A binder for this site must cover aromatic and aliphatic side chains on a β-sheet and its neighbouring loops, while accommodating the acids and bases scattered among them. The target is a DUF4279 domain-containing protein from Paraburkholderia youngii.

Target sequence: MNVHQLAHASFSIAGDDLDPDVWTRYFGVSPDTAIVKGKRFLTPSGRLSSVPGRTGVWGVRSKAAVHSDSLEPHLRYLIDRLNLPRDDLRQLLADKGAQMRFFCYWDNERGDRVPDVPDDIRTMMEAMGGTVEIDEYR

Starting minibinder, 80 residues: RRRFERRRGDYELWVEDGILILRFRDGGRVRELSLPIDADDLDGLENLTNEELSEYLALYSWAFGVPFSDLKPFRRFFRR

Co-folded model of the target and the binder:
């Protein structure tokens, strides 16, 4: 990571009994984050966590591929990469007891930036049973 | 028992048995939030950029099923 950005996004699926390989096969995309319940995971510093994770996680990030201080390019990249929306995804999440999220980093130190999550993306996520979360820093 | 104790206004933060605990007042009510954390990471957390802190807290929310809204007080404690 060579450049600090003011925005980026990630897509994640989480669940107690989540098997990351199921989701790798479903999406056809290798994850940036794969956590198995009951196993230690890598922290952002590259060390193993001191305790095991309590939830399985499968996630992909936009920040290596997209360089923008706006959210829309990051979110559109993830949508294209994951081929969203998918007709069967809502049911698959329910069957697996899993939760689906876009997680949006939004740096707003001056307080004059408004997160640019397009309405169609919010609607798409809600229709599939997912959420869009904004992590704003001021 | 308590290690790495710090206070900032109505916020109190410490580590107990590998658990990072933040106690603070929210209106008239005292609340406690906790994250399992490597004690060695505590000094580093105060030096993280906003982007790095976001990644760290998001990972713990995902890994431990902590609602993202519950991480806001931790961000305020570390960022001032």
């Amino acid at each position: 990571m060579n450049v600090h950005q003011l925005a980026h996004a990630s897509f994640s699926i989480a669940g107690d009994d989540l098997d990351p390989d199921v989701w790798t096969r479903y999406f056809g995309v290798s994850p940036d984050t794969a956590i198995v319940k009951g196993k230690r995971f890598l922290t952002p510093s590259g060390r193993l966590s001191s305790v095991p994770g309590r939830t399985g996680v499968w996630g992909v990030r936009s920040k290596a591929a997209v360089h923008s201080d706006s959210l829309e390019p990051h979110l559109r990249y993830l949508i294209d990469r994951l081929n969203l929306p998918r007709d069967d995804l809502r049911q698959l999440l329910a069957d697996k007891g899993a939760q689906m999220r876009f997680f949006c980093y939004w740096d707003n130190e001056r307080g004059d930036r408004v997160p640019d999550v397009p309405d169609d993306i919010r609607t798409m996520m809600e229709a599939m049973g997912g959420t869009v979360e904004i992590d704003e820093y001021r | 028992r308590r290690r790495f104790e710090r206070r900032r206004g109505d916020y109190e933060l410490w580590v107990e048995d590998g658990i990072l605990i933040l106690r603070f007042r929210d209106g008239g009510r005292v609340r406690e939030l906790s994250l399992p954390i490597d004690a060695d990471d505590l000094d580093g957390l105060e030096n993280l950029t906003n982007e790095e802190l976001s990644e760290y807290l998001a990972l713990y929310s995902w890994a431990f099923g902590v609602p993202f809204s519950d991480l806001k007080p931790f961000r305020r404690f570390f960022r001032r």

Every structure and outcome here is a computed prediction, untested by experiment. Each candidate is compared with the baseline, the best design so far, whose second helix initially supplies most of the contacts. Swaps are always in the binder, and target residues are marked as such.

Is I37K a gain, a loss or neutral for binding?

Prediction: A large loss. I37, in a binder loop, only grazes target S50, yet with lysine there the complex cannot be placed reliably. So faint a contact does not explain the result.

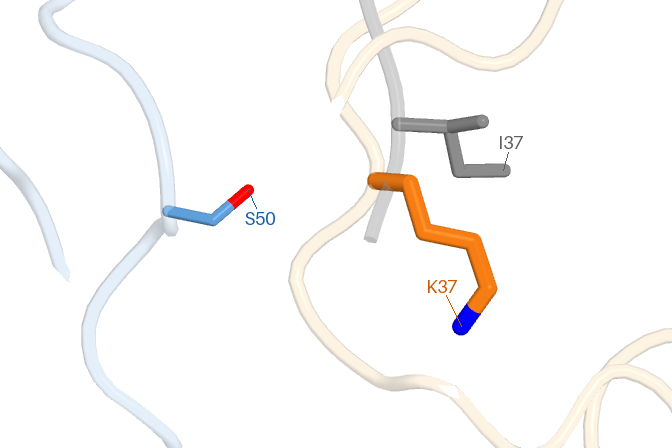
I37K near target S50, with the old side chain gray, the new one orange and target residues blue. These views use one predicted model apiece and draw its polar contacts as dashes; the text follows the consensus of the predictions, so the two can differ.

Do T49N, E52A, S54K and F64Y together weaken the interaction?

Prediction: Yes, greatly, and no dependable binding arrangement emerges. T49 and E52 have no lasting target contacts, while F64 lies against the target's F41 loop. On helix 2, S54 nestles against target Y105 and Y137 and hydrogen-bonds to target D135. Lysine may be too long for that space, though no swap is isolated.

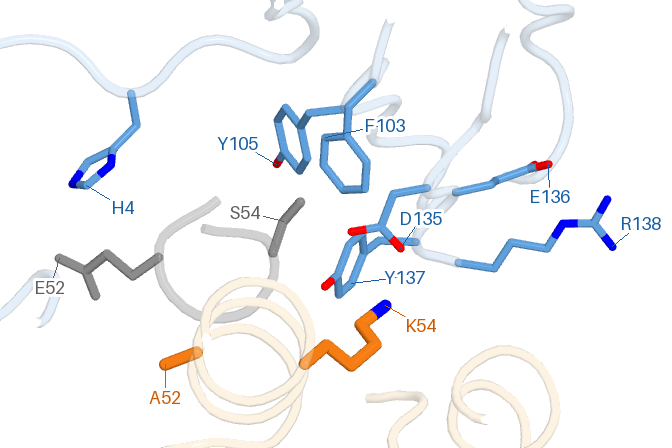
S54K and E52A, laid onto the earlier pose, near target Y105, D135 and Y137.

Does the E51R candidate gain or lose affinity?

Prediction: It loses affinity. E51, on helix 2, forms a salt bridge with target K63 and touches target Q5, H8 and Y105. Arginine pairs with target D107 instead, and the binder shifts. Reversing the charge beside a lysine probably costs more than the new pairing returns.

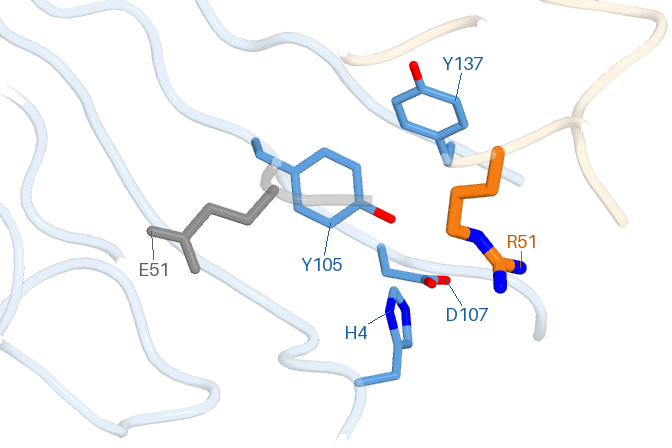
E51R near target Y105, D107 and Y137, with the old binder laid onto the new pose.

Would N50Y, E51K and E52H make the binder hold any differently?

Prediction: Yes, far more weakly, with no trustworthy placement. In the baseline, N50 hydrogen-bonds to target D107 near the start of helix 2. Tyrosine may crowd that spot, and K51 again puts a positive charge where target K63 had an acidic partner.

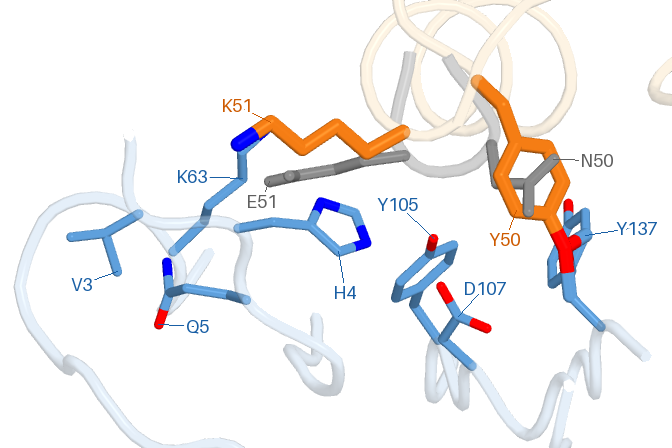
E51K and N50Y near target K63, Y105, D107 and Y137.

Would P73L make binding worse or better?

Prediction: Neither. Proline and leucine both stay clear of the target at this helix 3 position, and the baseline stands.

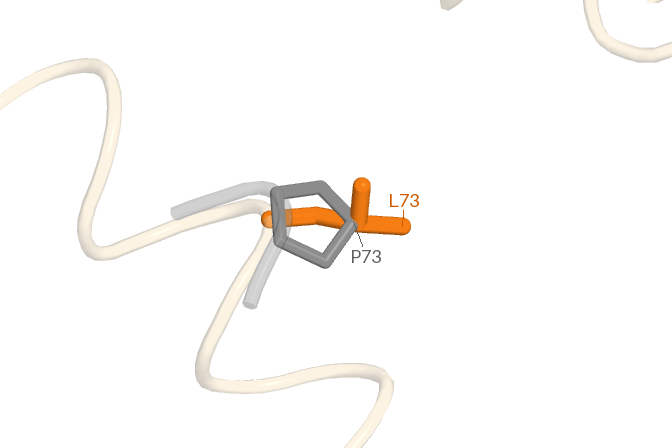
P73L, with no target residue close enough to draw.

Do S54K, F64W and F68M compromise recognition of the target?

Prediction: Yes, severely, leaving the docking uncertain. The candidate replaces the small S54, enlarges the ring beside target F41 and V51, and removes the helix 3 ring resting against target F103. S54K recurs from an earlier large loss, making it a suspect without proving it responsible.

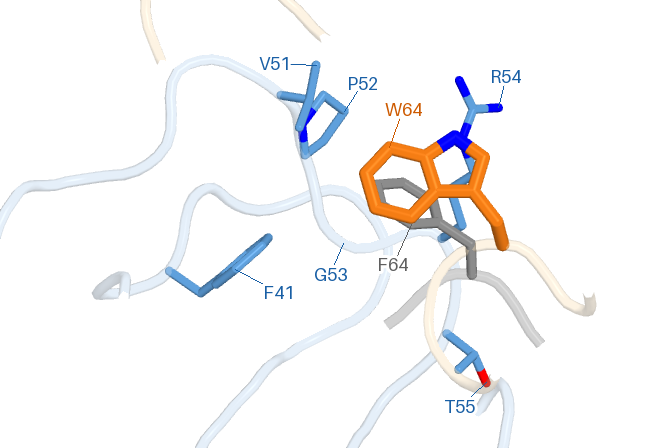
F64W near target F41, V51 and R54.

Does G65K count as a gain, a loss or neutral?

Prediction: A large gain. In the loop after helix 2, glycine merely brushes target T55. Lysine lies along target R54 and T55 and forms a salt bridge with target D16, so its reach and charge probably both help. This becomes the baseline.

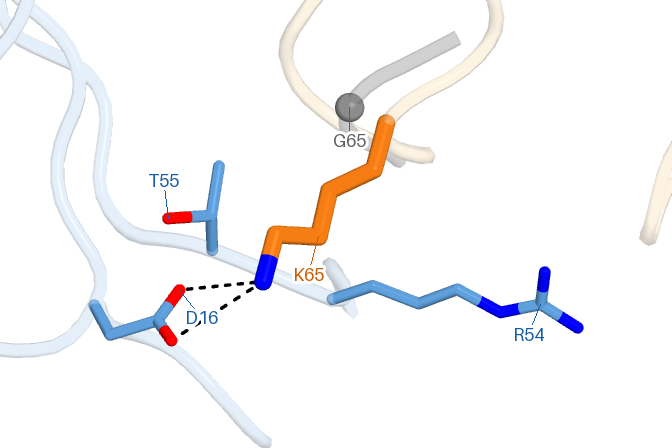
G65K near target D16, R54 and T55.

Do D43L, E51F, Y60F and K65D weaken the interaction?

Prediction: Yes, greatly. D65 gives up the salt bridge to target D16, and F51 the one to target K63. F60 loses tyrosine's contact with target F41, while position 43 contributes little either way. The lost charge pairs are plausible causes.

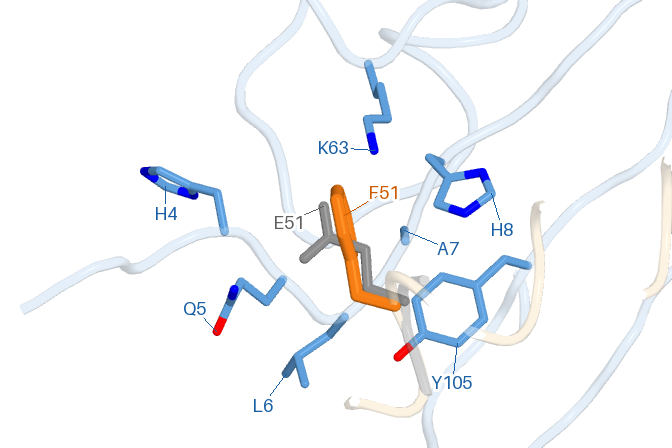
E51F near target Q5, H8, K63 and Y105.

With E51S, A58Y, R75K and R79K, is affinity gained or lost?

Prediction: It is gained. S51 trades the salt bridge for hydrogen bonds to target H8 and K63, so an acid is not essential there. In mid-helix 2, alanine's contact with target F103 grows into a tyrosine ring spanning target R101 and F103, with a hydrogen bond to target S12. K75 preserves arginine's contacts, and K79 engages target Y137 and the backbone of target R138. All four are carried forward, sharing the credit.

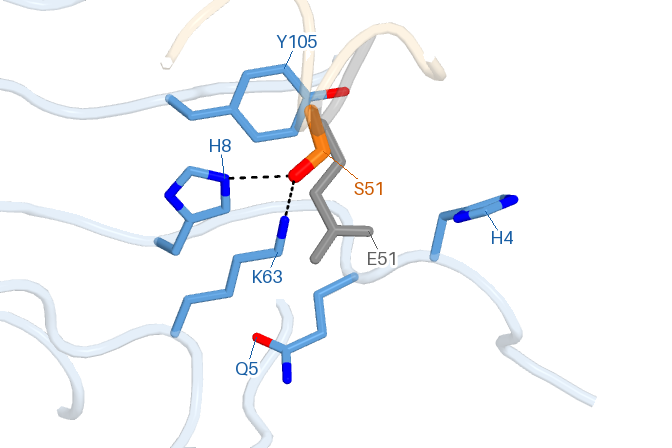
E51S near target H8, K63 and Y105.

Would D43N, E55R, Y58F and A63S change how well the binder holds?

Prediction: Yes, it holds far more weakly. E55, on helix 2, bridges target R61 and K63, whereas arginine brings like charge up against target R61. F58 lacks the hydroxyl that bonds to target S12. Both changes likely hurt, while positions 43 and 63 show unchanged contacts.

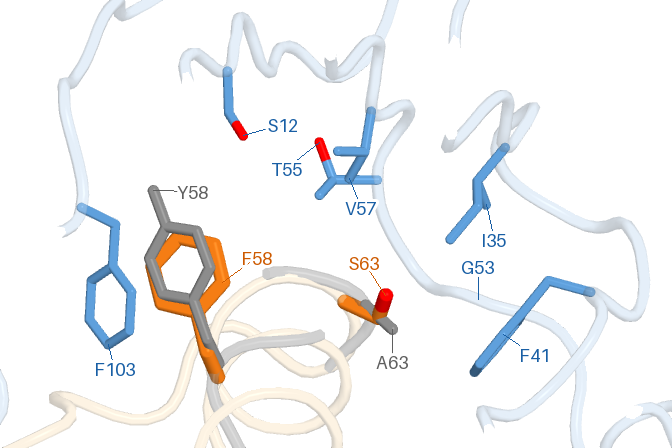
A63S and Y58F near target S12, F41 and F103.

Would L53M, Y56L and F68A make binding worse or better?

Prediction: Much worse. M53 still meets target Y137, but L56 loses tyrosine's contact with target T43 and P44, and A68 no longer reaches target F103, E133 or D135. Removing the rings probably leaves both patches poorly covered.

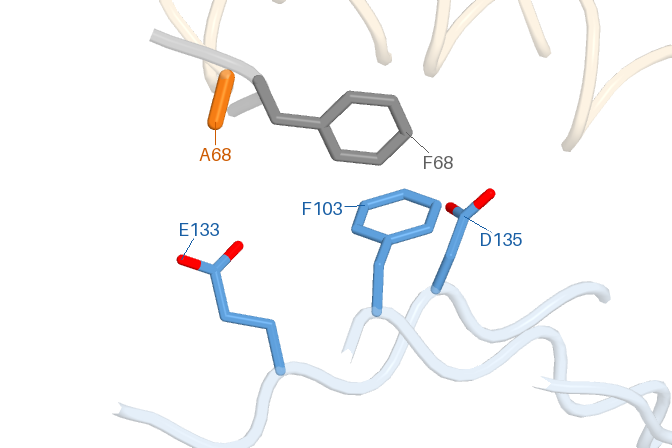
F68A near target F103, E133 and D135.

Does D40E compromise recognition?

Prediction: No, recognition is essentially unaffected. This helix 1 residue bonds to target R47 through its backbone, which either acid can do. The swap is not kept.

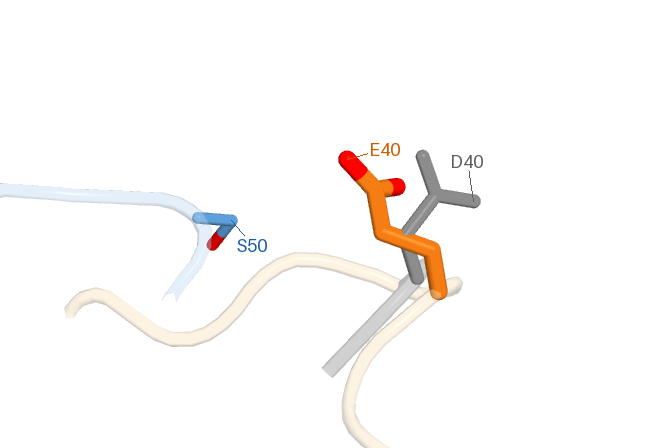
D40E near target S50.

Are L33I, D41E, K75R and K79R together a gain, a loss or neutral?

Prediction: A loss. Strand position 33 stays away from the target, and the longer E41 adds hydrogen bonds to target S50. R75 keeps the bridge to target D135, while R79 loses contact with target Y137. The contacts do not clearly account for the decline.

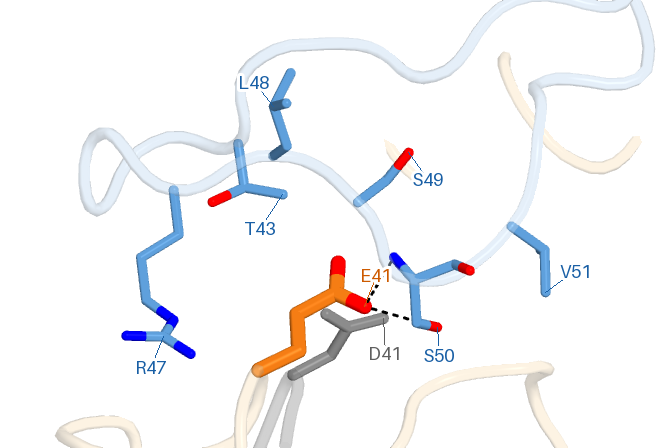
D41E near target R47, S49 and S50.

Do D38A, F68L and K79L weaken the interaction?

Prediction: Yes, greatly. L68 touches target F103 but no longer target E133 or D135, and L79 loses the hydrogen bond to the backbone of target R138. Loop position 38 remains marginal. Leucine seems a poor substitute for a broad ring or a charged tip.

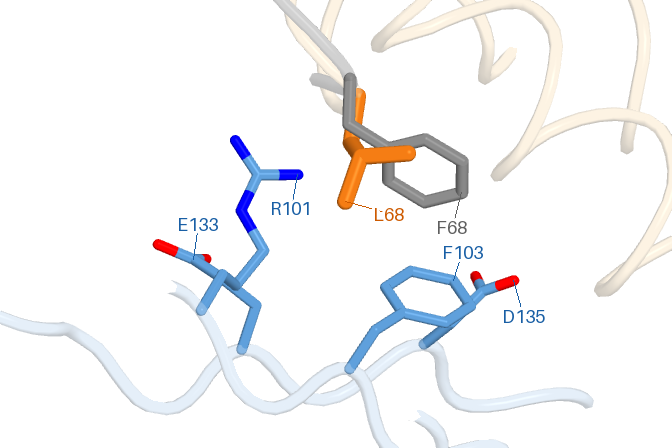
F68L near target F103, E133 and D135.

Does a candidate with E52K, L57K, W62H and K75L gain or lose affinity?

Prediction: It loses a great deal. K52 bonds to the backbone of target P44, and K57 pairs with target D135. However, L75 abandons target D135, E136 and Y137, and H62 loses tryptophan's contact with target Q99 and R101. The new polar links apparently cannot compensate.

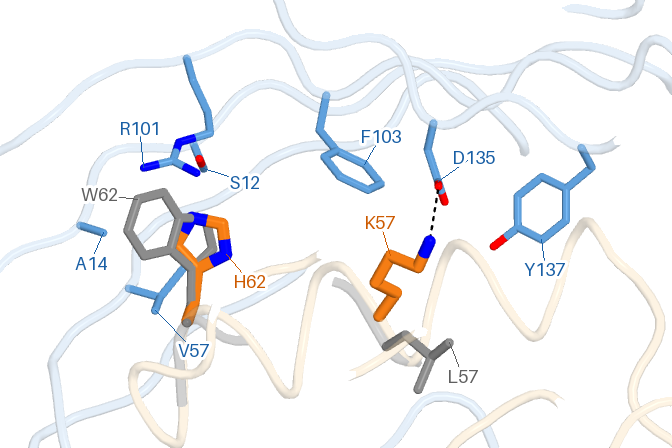
W62H and L57K near target A14, V57 and D135.

Would D40E, D41E, W62L and K75R alter the strength of binding?

Prediction: No, not appreciably. Both glutamates form salt bridges with target R47, and R75 keeps lysine's contacts. Late in helix 2, L62 covers less than tryptophan but retains target V57 and adds a backbone hydrogen bond to target T55. The baseline stays.

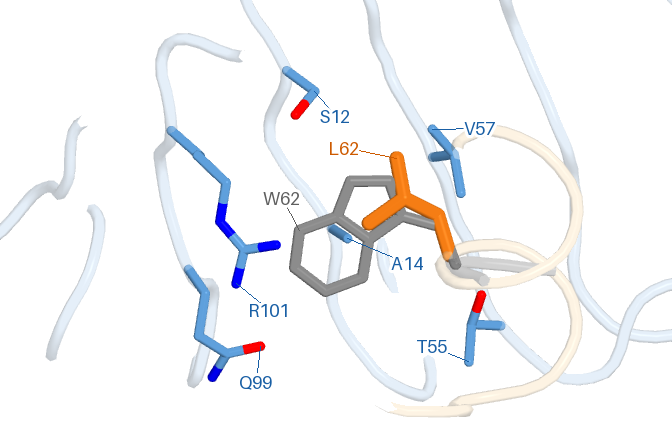
W62L near target A14, T55, V57 and R101.

Would D40E, D41E and W62L alone make binding worse or better?

Prediction: Better. The glutamates now only skim the target, while L62 again meets target V57 and T55, perhaps letting the helix settle closer. Only position 75 differs from the previous candidate, so lysine appears preferable to arginine there, for reasons the contacts leave unclear. These three swaps enter the baseline.

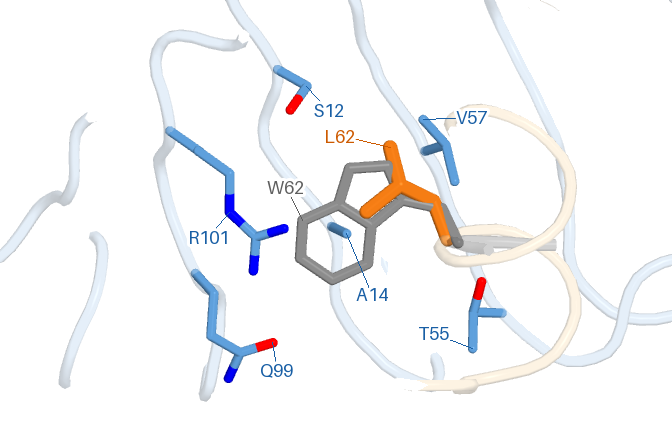
W62L near target T55, V57 and Q99.

Do Y58E, L71A and K79R compromise recognition?

Prediction: Yes, recognition suffers. E58 hydrogen-bonds to target S10 instead of S12 and loses the ring's contact with target R101. R79 drops the bond to target R138, and position 71 touches no target residue. Reduced coverage of the sheet is one likely cause.

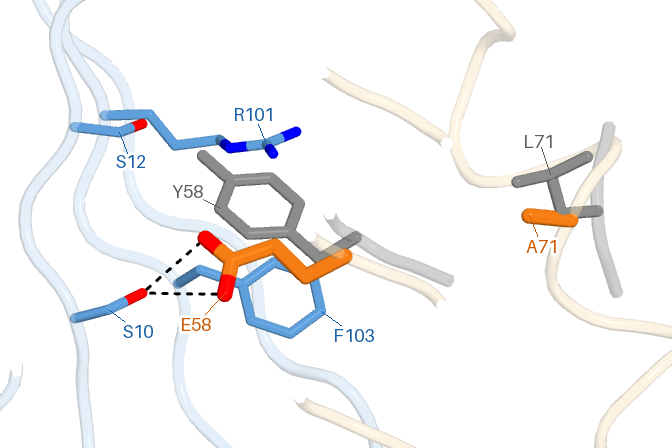
Y58E and L71A near target S10, S12, R101 and F103.

Is F64Y a gain, a loss or neutral?

Prediction: Neutral. At the end of helix 2, either ring rests against target F41, V51, G53 and R54. Tyrosine adds a hydrogen bond to the backbone of target V51, perhaps offset as binder L62 and A63 lose theirs to target T55. F64 stays.

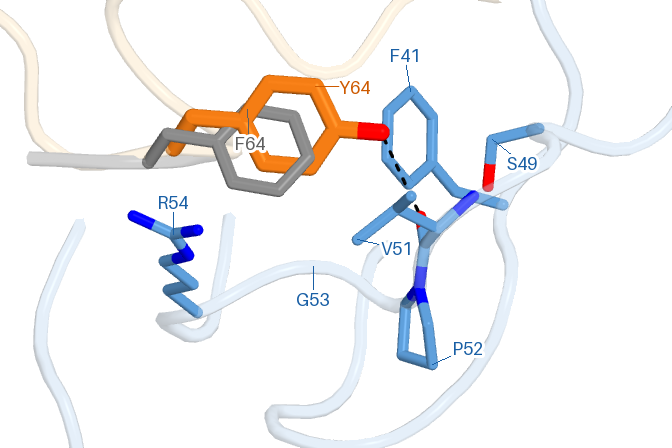
F64Y near target F41, V51, G53 and R54.

The best design carries D40E, D41E, E51S, A58Y, W62L, G65K, R75K and R79K. It is predicted to bind far better than the start, with a confidently modelled interface.

Final sequence: RRRFERRRGDYELWVEDGILILRFRDGGRVRELSLPIDAEELDGLENLTNSELSEYLYLYSLAFKVPFSDLKPFKRFFKR

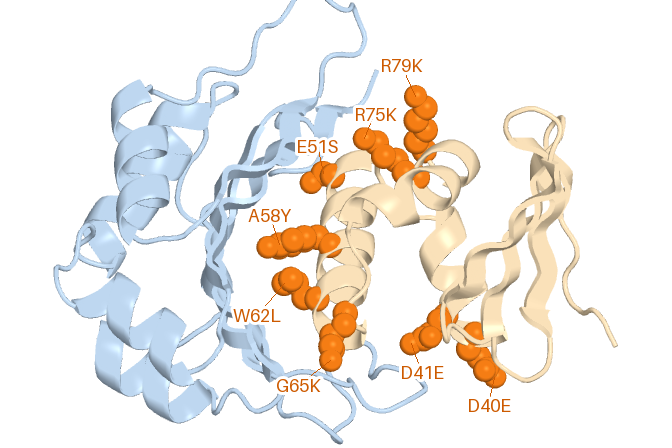
The final complex, with the target pale blue, the binder pale orange and side chains that differ from the start as orange spheres.

The predictions favor a helix laid across the sheet, with small polar side chains at binder positions 51 and 54, near target H8, Y105 and D135. They favor tyrosine at 58 and phenylalanine at 68 around target F103. Binder Y56, L59, Y60 and F64 cover the loop bearing target F41 and P44, with tyrosine also tolerated at 64, and leucine suffices at 62 against target V57.

Around this core, the favored charges complement the target's: lysine at 65 for target D16, the clearest single improvement, glutamate at 55 for target R61 and K63, and lysines at 75 and 79 by target D135 and the target's C-terminus. The predictions argue against positive charge at 51 and lysine at 37. Less certainly, since these swaps come in groups, they discourage lysine at 54, arginine at 55, an acid at 65, leucine at 75 and the removal of rings at 56, 58 or 68.